# A minibinder against a LytTr DNA-binding domain-containing protein

## The starting design

The starting design is a 78-residue minibinder that meets its target through two helices and the loop between them. The target is a LytTr DNA-binding domain-containing protein from Eubacterium. All structures and outcomes here come from computational prediction, and none has been tested experimentally.

Target sequence: MLQSLHLGQPDGLASEDEQIVVVTHKEHLIHLFYYEIKDIECINRRIHFRIIDGKEYTTNQIRTAFSDYVAPFLTHAAFIQPHQSFVVNANYVREMTSAQIILKDERIIPLSKKRKKEVYEKYWNYMTEYHLPIV

Starting binder sequence: SNEDLRILLRNFNNFSDLKFDLETPKKQLKKLQQYKAAYEKSGSGDKELMKLLKDAIKVAKKQVKEQKKEDAKQKGKQ

Predicted starting complex, target first:
């Protein structure tokens, strides 16, 4: 039934109850639900979280590699790493081209050539198994 | 939603040249045919979405044909 194509709740591997705590560079504690996060970017070893309400939170410099920092996010079916410095939430993707991902808010995320296949495979699997399941 | 299905189909068509490791062309074709059947049952009438579905199914059928040729070639070689 196409009713399920209008979106059941995602399995949410990132459920509404699951959240993280981010300590900003000004030492504010911010509680974020996974579903609120559109994308995550690493710039000069600081992590930038872009949120559905339009806000952006920035950490202090991390001591680990970005891939290690974002590994917990990547365990969730909706979170995909298109580039060594970016993670995106598939729920907010509007378009993927050969070189970039365009989000629904028009933000442009680079798509590495070597990651193209695995990124699209994870996107297809997320969309077909969780976002638009066949009933 | 129909908009999210439209996004999925456009992205599938954008990446139609990729060979998937995780899901076979037959499974992809079956999913696309199921989406089309569900869409037809809904009575939506969105002509653009129906065109995207038909185009994606055409691509997927080509991929299935190409995979069958590759499989037959490898079996004959082995």
């Amino acid at each position: 039934m196409l009713q399920s194509l209008h979106l059941g709740q995602p399995d949410g591997l990132a459920s509404e109850d699951e959240q993280i705590v981010v300590v900003t560079h000004k030492e504010h504690l911010i509680h974020l639900f996974y579903y609120e996060i559109k994308d995550i970017e690493c710039i000069n070893r600081r992590i930038h979280f872009r949120i559905i309400d339009g806000k952006e939170y920035t950490t202090n410099q991390i001591r680990t590699a970005f891939s290690d920092y974002v590994a917990p996010f990547l365990t969730h079916a909706a979170f995909i790493q298109p580039h060594q410095s970016f993670v995106v939430n598939a729920n907010y993707v509007r378009e993927m081209t050969s070189a970039q991902i365009i989000l629904k808010d028009e933000r442009i995320i680079p798509l590495s050539k070597k990651r193209k296949k695995e990124v699209y495979e994870k996107y297809w699997n997320y969309m077909t198994e969780y976002h638009l399941p066949i009933v | 939603s129909n908009e999210d299905l439209r996004i999925l189909l456009r992205n599938f068509n954008n990446f139609s040249d990729l060979k998937f490791d995780l899901e076979t062309p037959k499974k992809q074709l079956k999913k696309l045919q199921q989406y089309k059947a569900a869409y037809e049952k809904s009575g939506s009438g969105d002509k653009e979405l129906m065109k995207l579905l038909k185009d994606a199914i055409k691509v997927a059928k080509k991929q299935v044909k190409e995979q069958k040729k590759e499989d037959a070639k490898q079996k004959g070689k082995q």

Binder helix 1 lies between a target strand (Arg94 to Met96) and a target helix (Lys116 to His131). The binder loop crosses that helix near Lys117 and Glu121, and helix 2 returns over target Trp124, Thr128 and Ile134. Each candidate makes one substitution in the running best, which is initially the starting design.

## The far end of helix 1

F12N is computed to be strongly unfavorable. Binder Phe12 packs against target Trp124, and its backbone hydrogen-bonds to target Tyr120. With asparagine, the binder cannot be placed with confidence. A small polar amide is probably a poor replacement for a large nonpolar surface against the tryptophan ring.

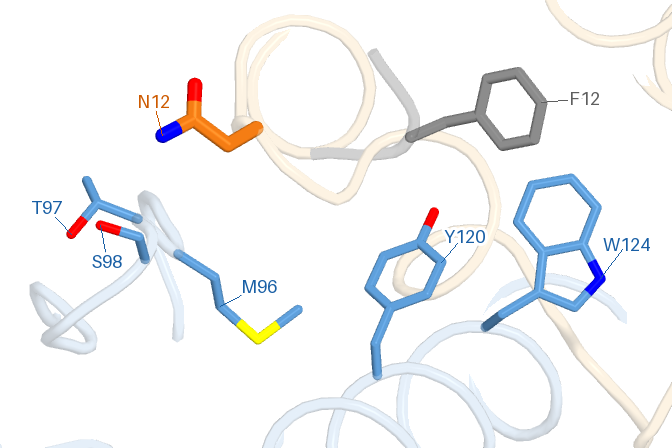
F12N laid onto the earlier pose, with the old side chain in gray, the new one in orange, and target residues including Tyr120 and Trp124 in blue. Here and below, any dashes link polar atoms that lie close in one sampled model; the discussion ignores those that don't recur across predictions.

With F15D, predicted binding is greatly reduced. Binder Phe15 rests against target Met96, Thr97, Leu111, Lys116 and Tyr120. Aspartate keeps the Tyr120 contact and forms a salt bridge with Lys116, but the pose shifts and the binder loop loses contacts. The cost of stripping water from a carboxylate in this partly nonpolar site may outweigh the new ion pair.

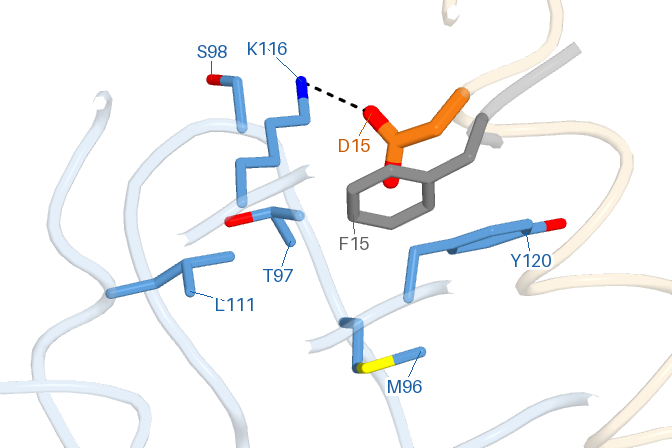
F15D with target Met96, Leu111, Lys116 and Tyr120.

F15Q leaves predicted binding about the same. Glutamine touches only target Tyr120, which binder Leu18 now contacts as well. The broad packing of Phe15 thus seems dispensable, suggesting that aspartate's penalty has more to do with charge than with the missing ring. The starting design remains the running best.

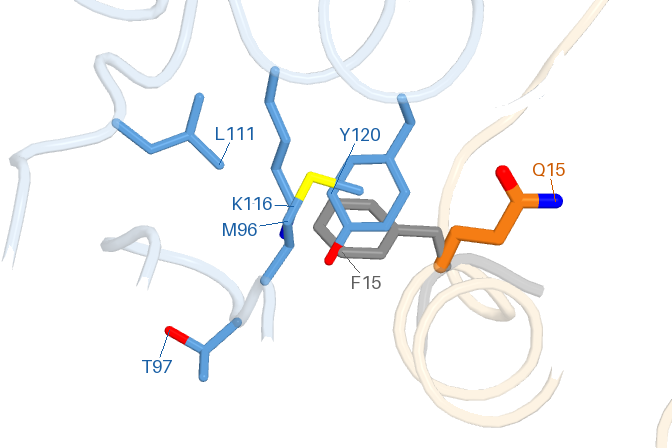
F15Q with target Met96, Leu111, Lys116 and Tyr120.

## Along the two binder helices

Y35T, in helix 2, is computed to be highly unfavorable. Binder Tyr35 packs against target Leu5, Thr128, Leu132 and Ile134 and hydrogen-bonds to the backbone of Leu132. The threonine candidate has no reliable pose. Threonine also has a hydroxyl, but is presumably too short to reach that backbone or fill the space.

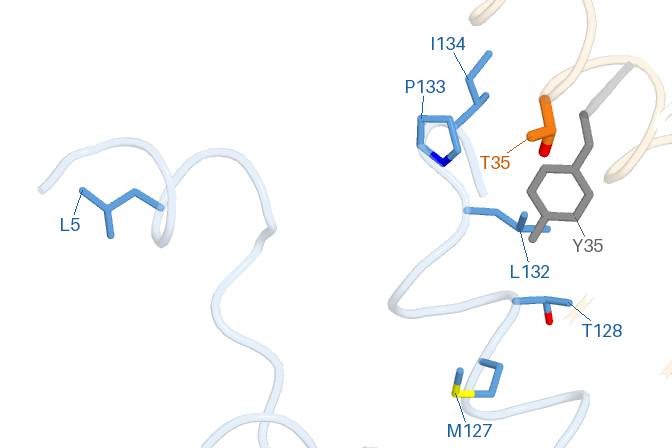
Y35T with target Leu5, Thr128, Leu132 and Ile134.

Predicted binding is essentially unchanged by N11M in helix 1. Binder Asn11 hydrogen-bonds to target Tyr123 and the Met96 backbone, whereas methionine packs against Met96, Tyr120 and Tyr123. Nonpolar contact appears to make up for the polar bonds, but the substitution is not kept. Binder Asp21 also loses its links to target Lys117 and Glu121, so those can evidently lapse without a net penalty.

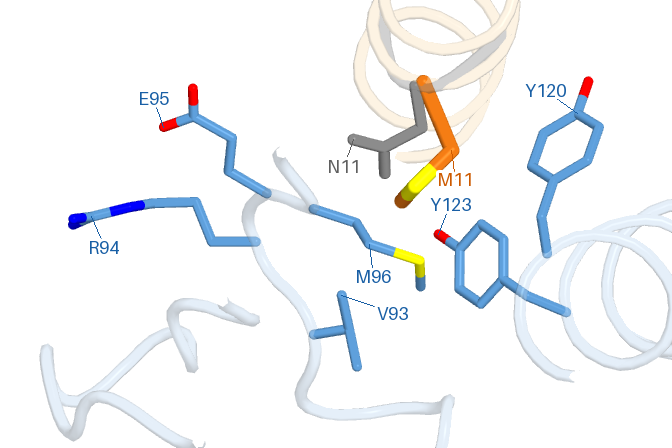
N11M with target Met96, Tyr120 and Tyr123.

Q34L, in helix 2, reduces predicted binding. Glutamine and leucine both pack against target Ile134, so the more hydrophobic residue finds no new partner. Farther away, the salt bridge between binder Asp4 and target Lys104 disappears. The local contacts do not explain the decline.

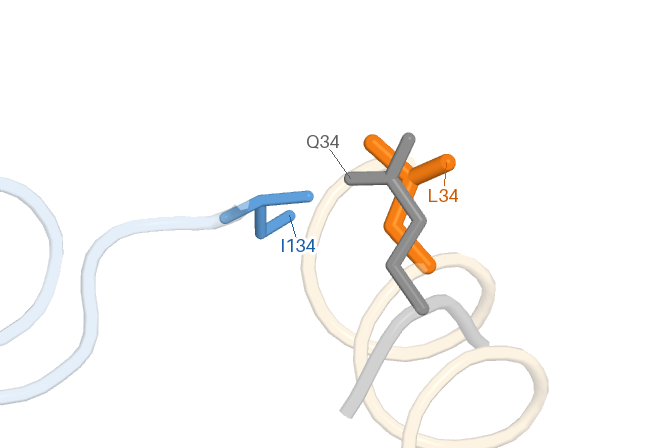
Q34L beside target Ile134.

A38L, farther along helix 2, is computed to be unfavorable. Binder Ala38 only grazes target Met1 and Leu2, and leucine makes no consistent contact with the target. Binder Lys31 meanwhile loses its salt bridge to target Glu129 and its packing on Ile134. The added bulk may nudge the helix without offering anything in return.

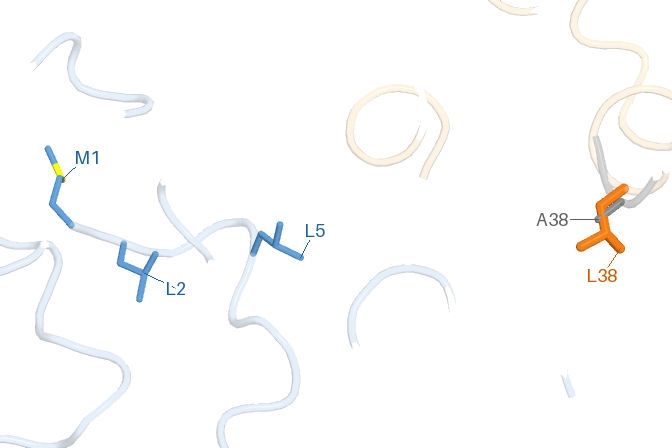
A38L near target Met1, Leu2 and Leu5.

For D4S, at the start of helix 1, predicted binding is reduced. Binder Asp4 forms a salt bridge with target Lys104, hydrogen-bonds to His131 and packs against His131 and Leu132. Serine retains the hydrogen bond and the Leu132 contact, but has no charge to pair with the lysine. That loss plausibly matters, and new contacts from binder Arg10 and Asn14 to target Glu95 do not offset it.

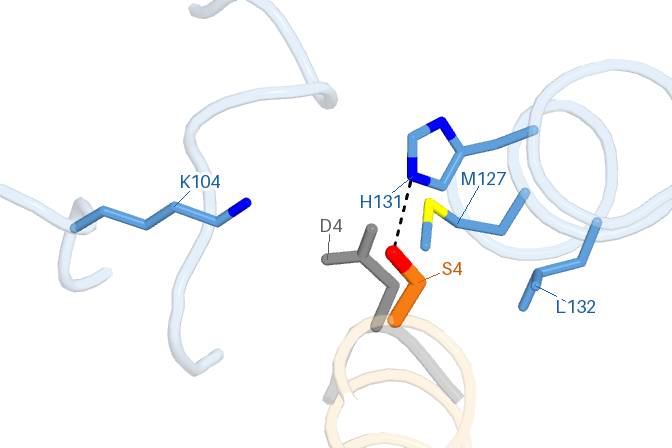
D4S with target Lys104, His131 and Leu132.

Y35W brings a large drop in predicted binding. Tryptophan packs against target Trp124 and Thr128, giving up the tyrosine's contacts with target Leu5, Leu132 and Ile134, including the hydrogen bond to the Leu132 backbone. Together with the threonine result, this suggests that the site needs tyrosine's particular shape and hydroxyl position, which a larger aromatic ring cannot supply.

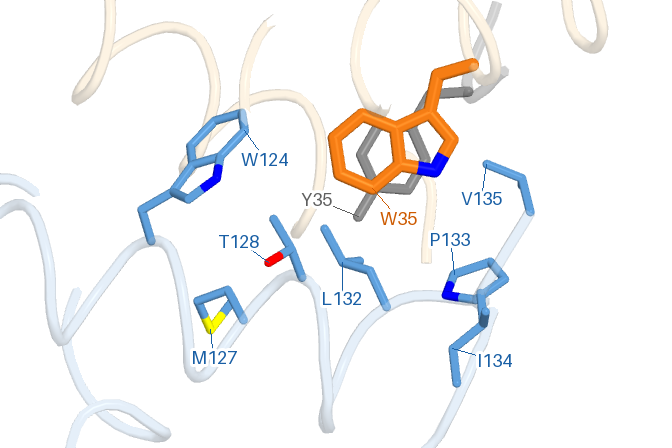
Y35W with target Trp124, Thr128, Leu132 and Ile134.

F12I is computed to be unfavorable. Isoleucine still packs against target Trp124, but the backbone hydrogen bond to Tyr120 is gone, as is the salt bridge from binder Asp4 to target Lys104. The penalty is milder than with asparagine, which suggests that hydrophobicity does part of the job and the flat phenyl ring does the rest.

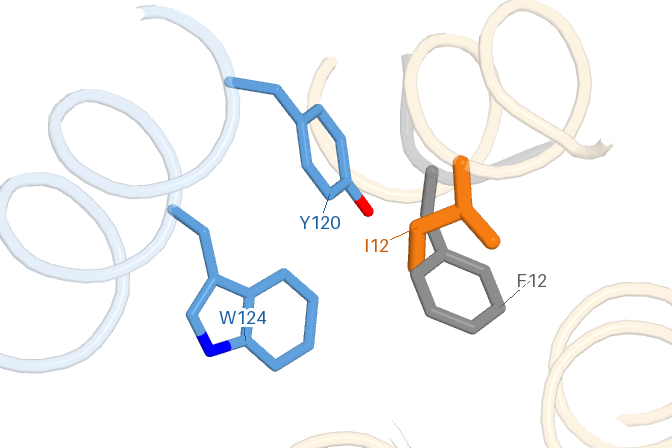
F12I with target Tyr120 and Trp124.

## Around target Glu121 and Trp124

With Q28R, in helix 2, predicted binding is improved, and this candidate becomes the running best. Arginine packs against target Trp124, as glutamine does. The binder loop rearranges: the backbones of Leu22 and Glu23 gain hydrogen bonds to target Glu121, while Lys19 loses its bond to target Lys117 and Glu23 stops packing on Trp124. Arginine's flat, charged end often sits well on aromatic rings, so the gain could come from that pairing, from the reseated loop, or from both.

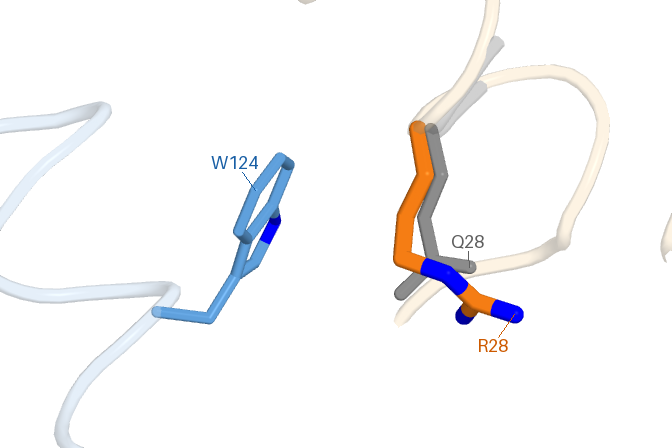
Q28R beside target Trp124.

F20M, made in the loop of the Arg28 design, has no clear effect on predicted binding and is not carried forward. Methionine packs against target Tyr120, Glu121 and Trp124, just as binder Phe20 does. A flexible nonpolar chain apparently covers this patch about as well as a ring.

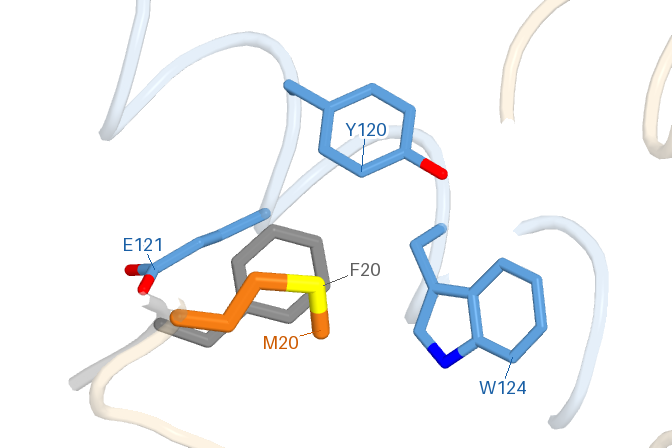
F20M with target Tyr120, Glu121 and Trp124.

Predicted binding falls sharply with F20R. Arginine leaves target Tyr120 and Trp124 and only brushes Glu121, despite their opposite charges. The binder loop reorganizes, with Asp17 replacing Asp21 as the salt-bridge partner of target Lys117. Since methionine is tolerated, position 20 seems to need nonpolar bulk that stays against the target's aromatic rings.

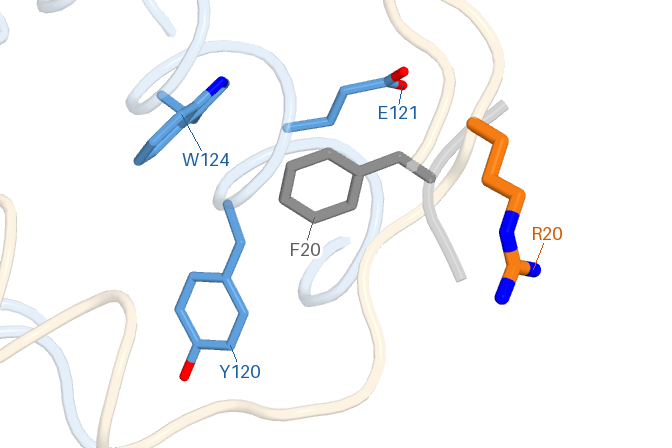
F20R with target Tyr120, Glu121 and Trp124.

## The strand edge and the loop

F15N is computed to be favorable, and it joins Q28R in the running best. In the Arg28 design, binder Phe15 packs against target Met96 and Tyr120. Asparagine instead hydrogen-bonds to the Met96 backbone and to Lys116, while binder Asn11 gains a hydrogen bond to the backbone of target Arg94.

A short, neutral amide appears well matched to this strand edge. Glutamine is longer and makes neither of asparagine's bonds, and aspartate has no side-chain hydrogen to donate to a backbone carbonyl. Both were tried before Q28R, however, so the comparison is imperfect.

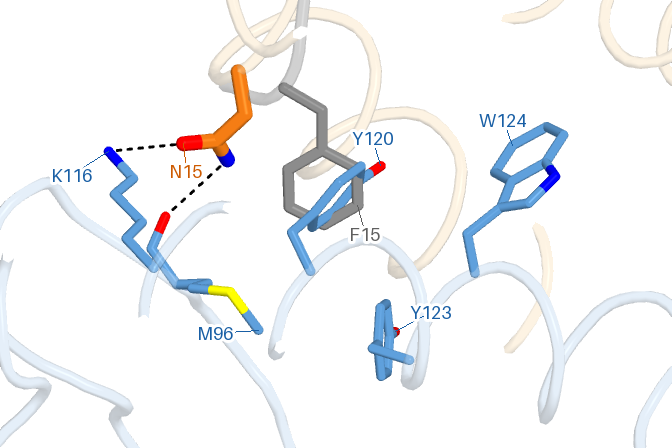
F15N with target Met96, Lys116 and Tyr120.

E23K, in the loop of this doubly substituted design, lowers predicted binding. Binder Glu23 hydrogen-bonds to target Trp124 and, through its backbone, to Glu121, but it also lies near the like-charged Glu129. Lysine removes that repulsion yet holds no lasting contact, and binder Phe20 loses its packing on Trp124. Glutamate can accept a hydrogen bond from the tryptophan ring, as lysine cannot, and this may help hold the loop in place.

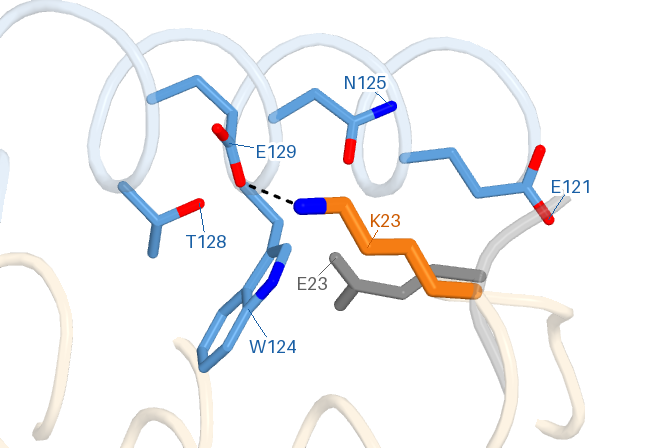
E23K with target Glu121, Trp124 and Glu129.

## The nonpolar face of helix 1

L8Q is computed to be very unfavorable. Binder Leu8 sits against target Tyr123, Trp124 and Met127, and with glutamine no dependable binding pose emerges. The likely reason is that a polar amide gives up water here without finding good partners on this largely hydrophobic surface.

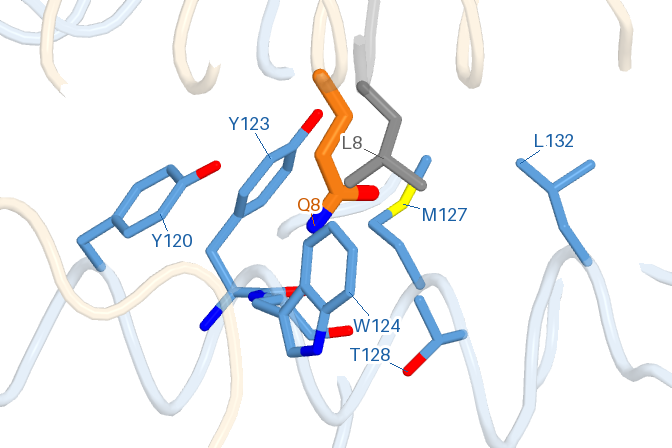
L8Q laid onto the earlier pose, with target Tyr123, Trp124 and Met127.

L5A also greatly reduces predicted binding. Binder Leu5 packs against target Leu132, and shortening it to alanine leaves the placement of the binder uncertain. The effect is large for so modest a contact. The leucine may also support the binder's own helix packing, although the interface contacts cannot show this.

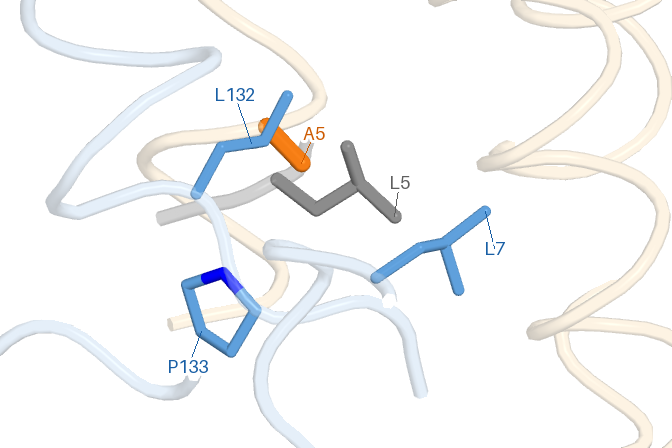
L5A with target Leu7, Leu132 and Pro133.

## What the target wants from a binder

The best design overall carries Q28R and F15N. Its predicted binding is greatly improved over the starting design, and its interface is modelled with confidence.

Final binder sequence: SNEDLRILLRNFNNNSDLKFDLETPKKRLKKLQQYKAAYEKSGSGDKELMKLLKDAIKVAKKQVKEQKKEDAKQKGKQ

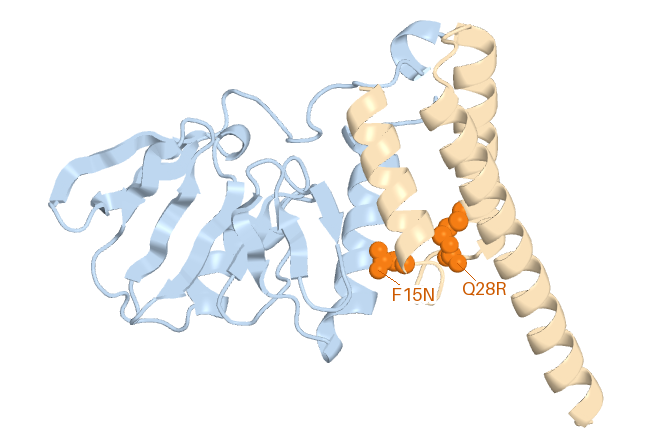
The final complex, with the target in pale blue, the binder in pale orange, and the side chains changed by F15N and Q28R as orange spheres.

The predictions favor a hydrophobic core built around target Trp124 and extending to Tyr120, Tyr123, Met127 and Leu132. On the binder, this means leucines at positions 5 and 8, phenylalanine at 12, and phenylalanine or methionine at 20. Position 35 favors tyrosine, which combines packing with a hydrogen bond to the target's Leu132 backbone.

Around that core, the predictions favor well-placed polar groups on the binder: aspartate at 4 for target Lys104, asparagine at 15 for target Lys116 and the Met96 backbone, and glutamate at 23 and arginine at 28 for target Trp124. Position 11 accepts either asparagine or methionine.

The changes computed to be most costly are polar or charged residues at binder positions 8, 12 and 20, alanine at 5, threonine or tryptophan at 35, and aspartate at 15. Leucine at the peripheral positions 34 and 38 is also disfavored. A nearby opposite charge on the target is not reason enough for a substitution, since aspartate at 15, arginine at 20 and lysine at 23 each have one and all reduce predicted binding.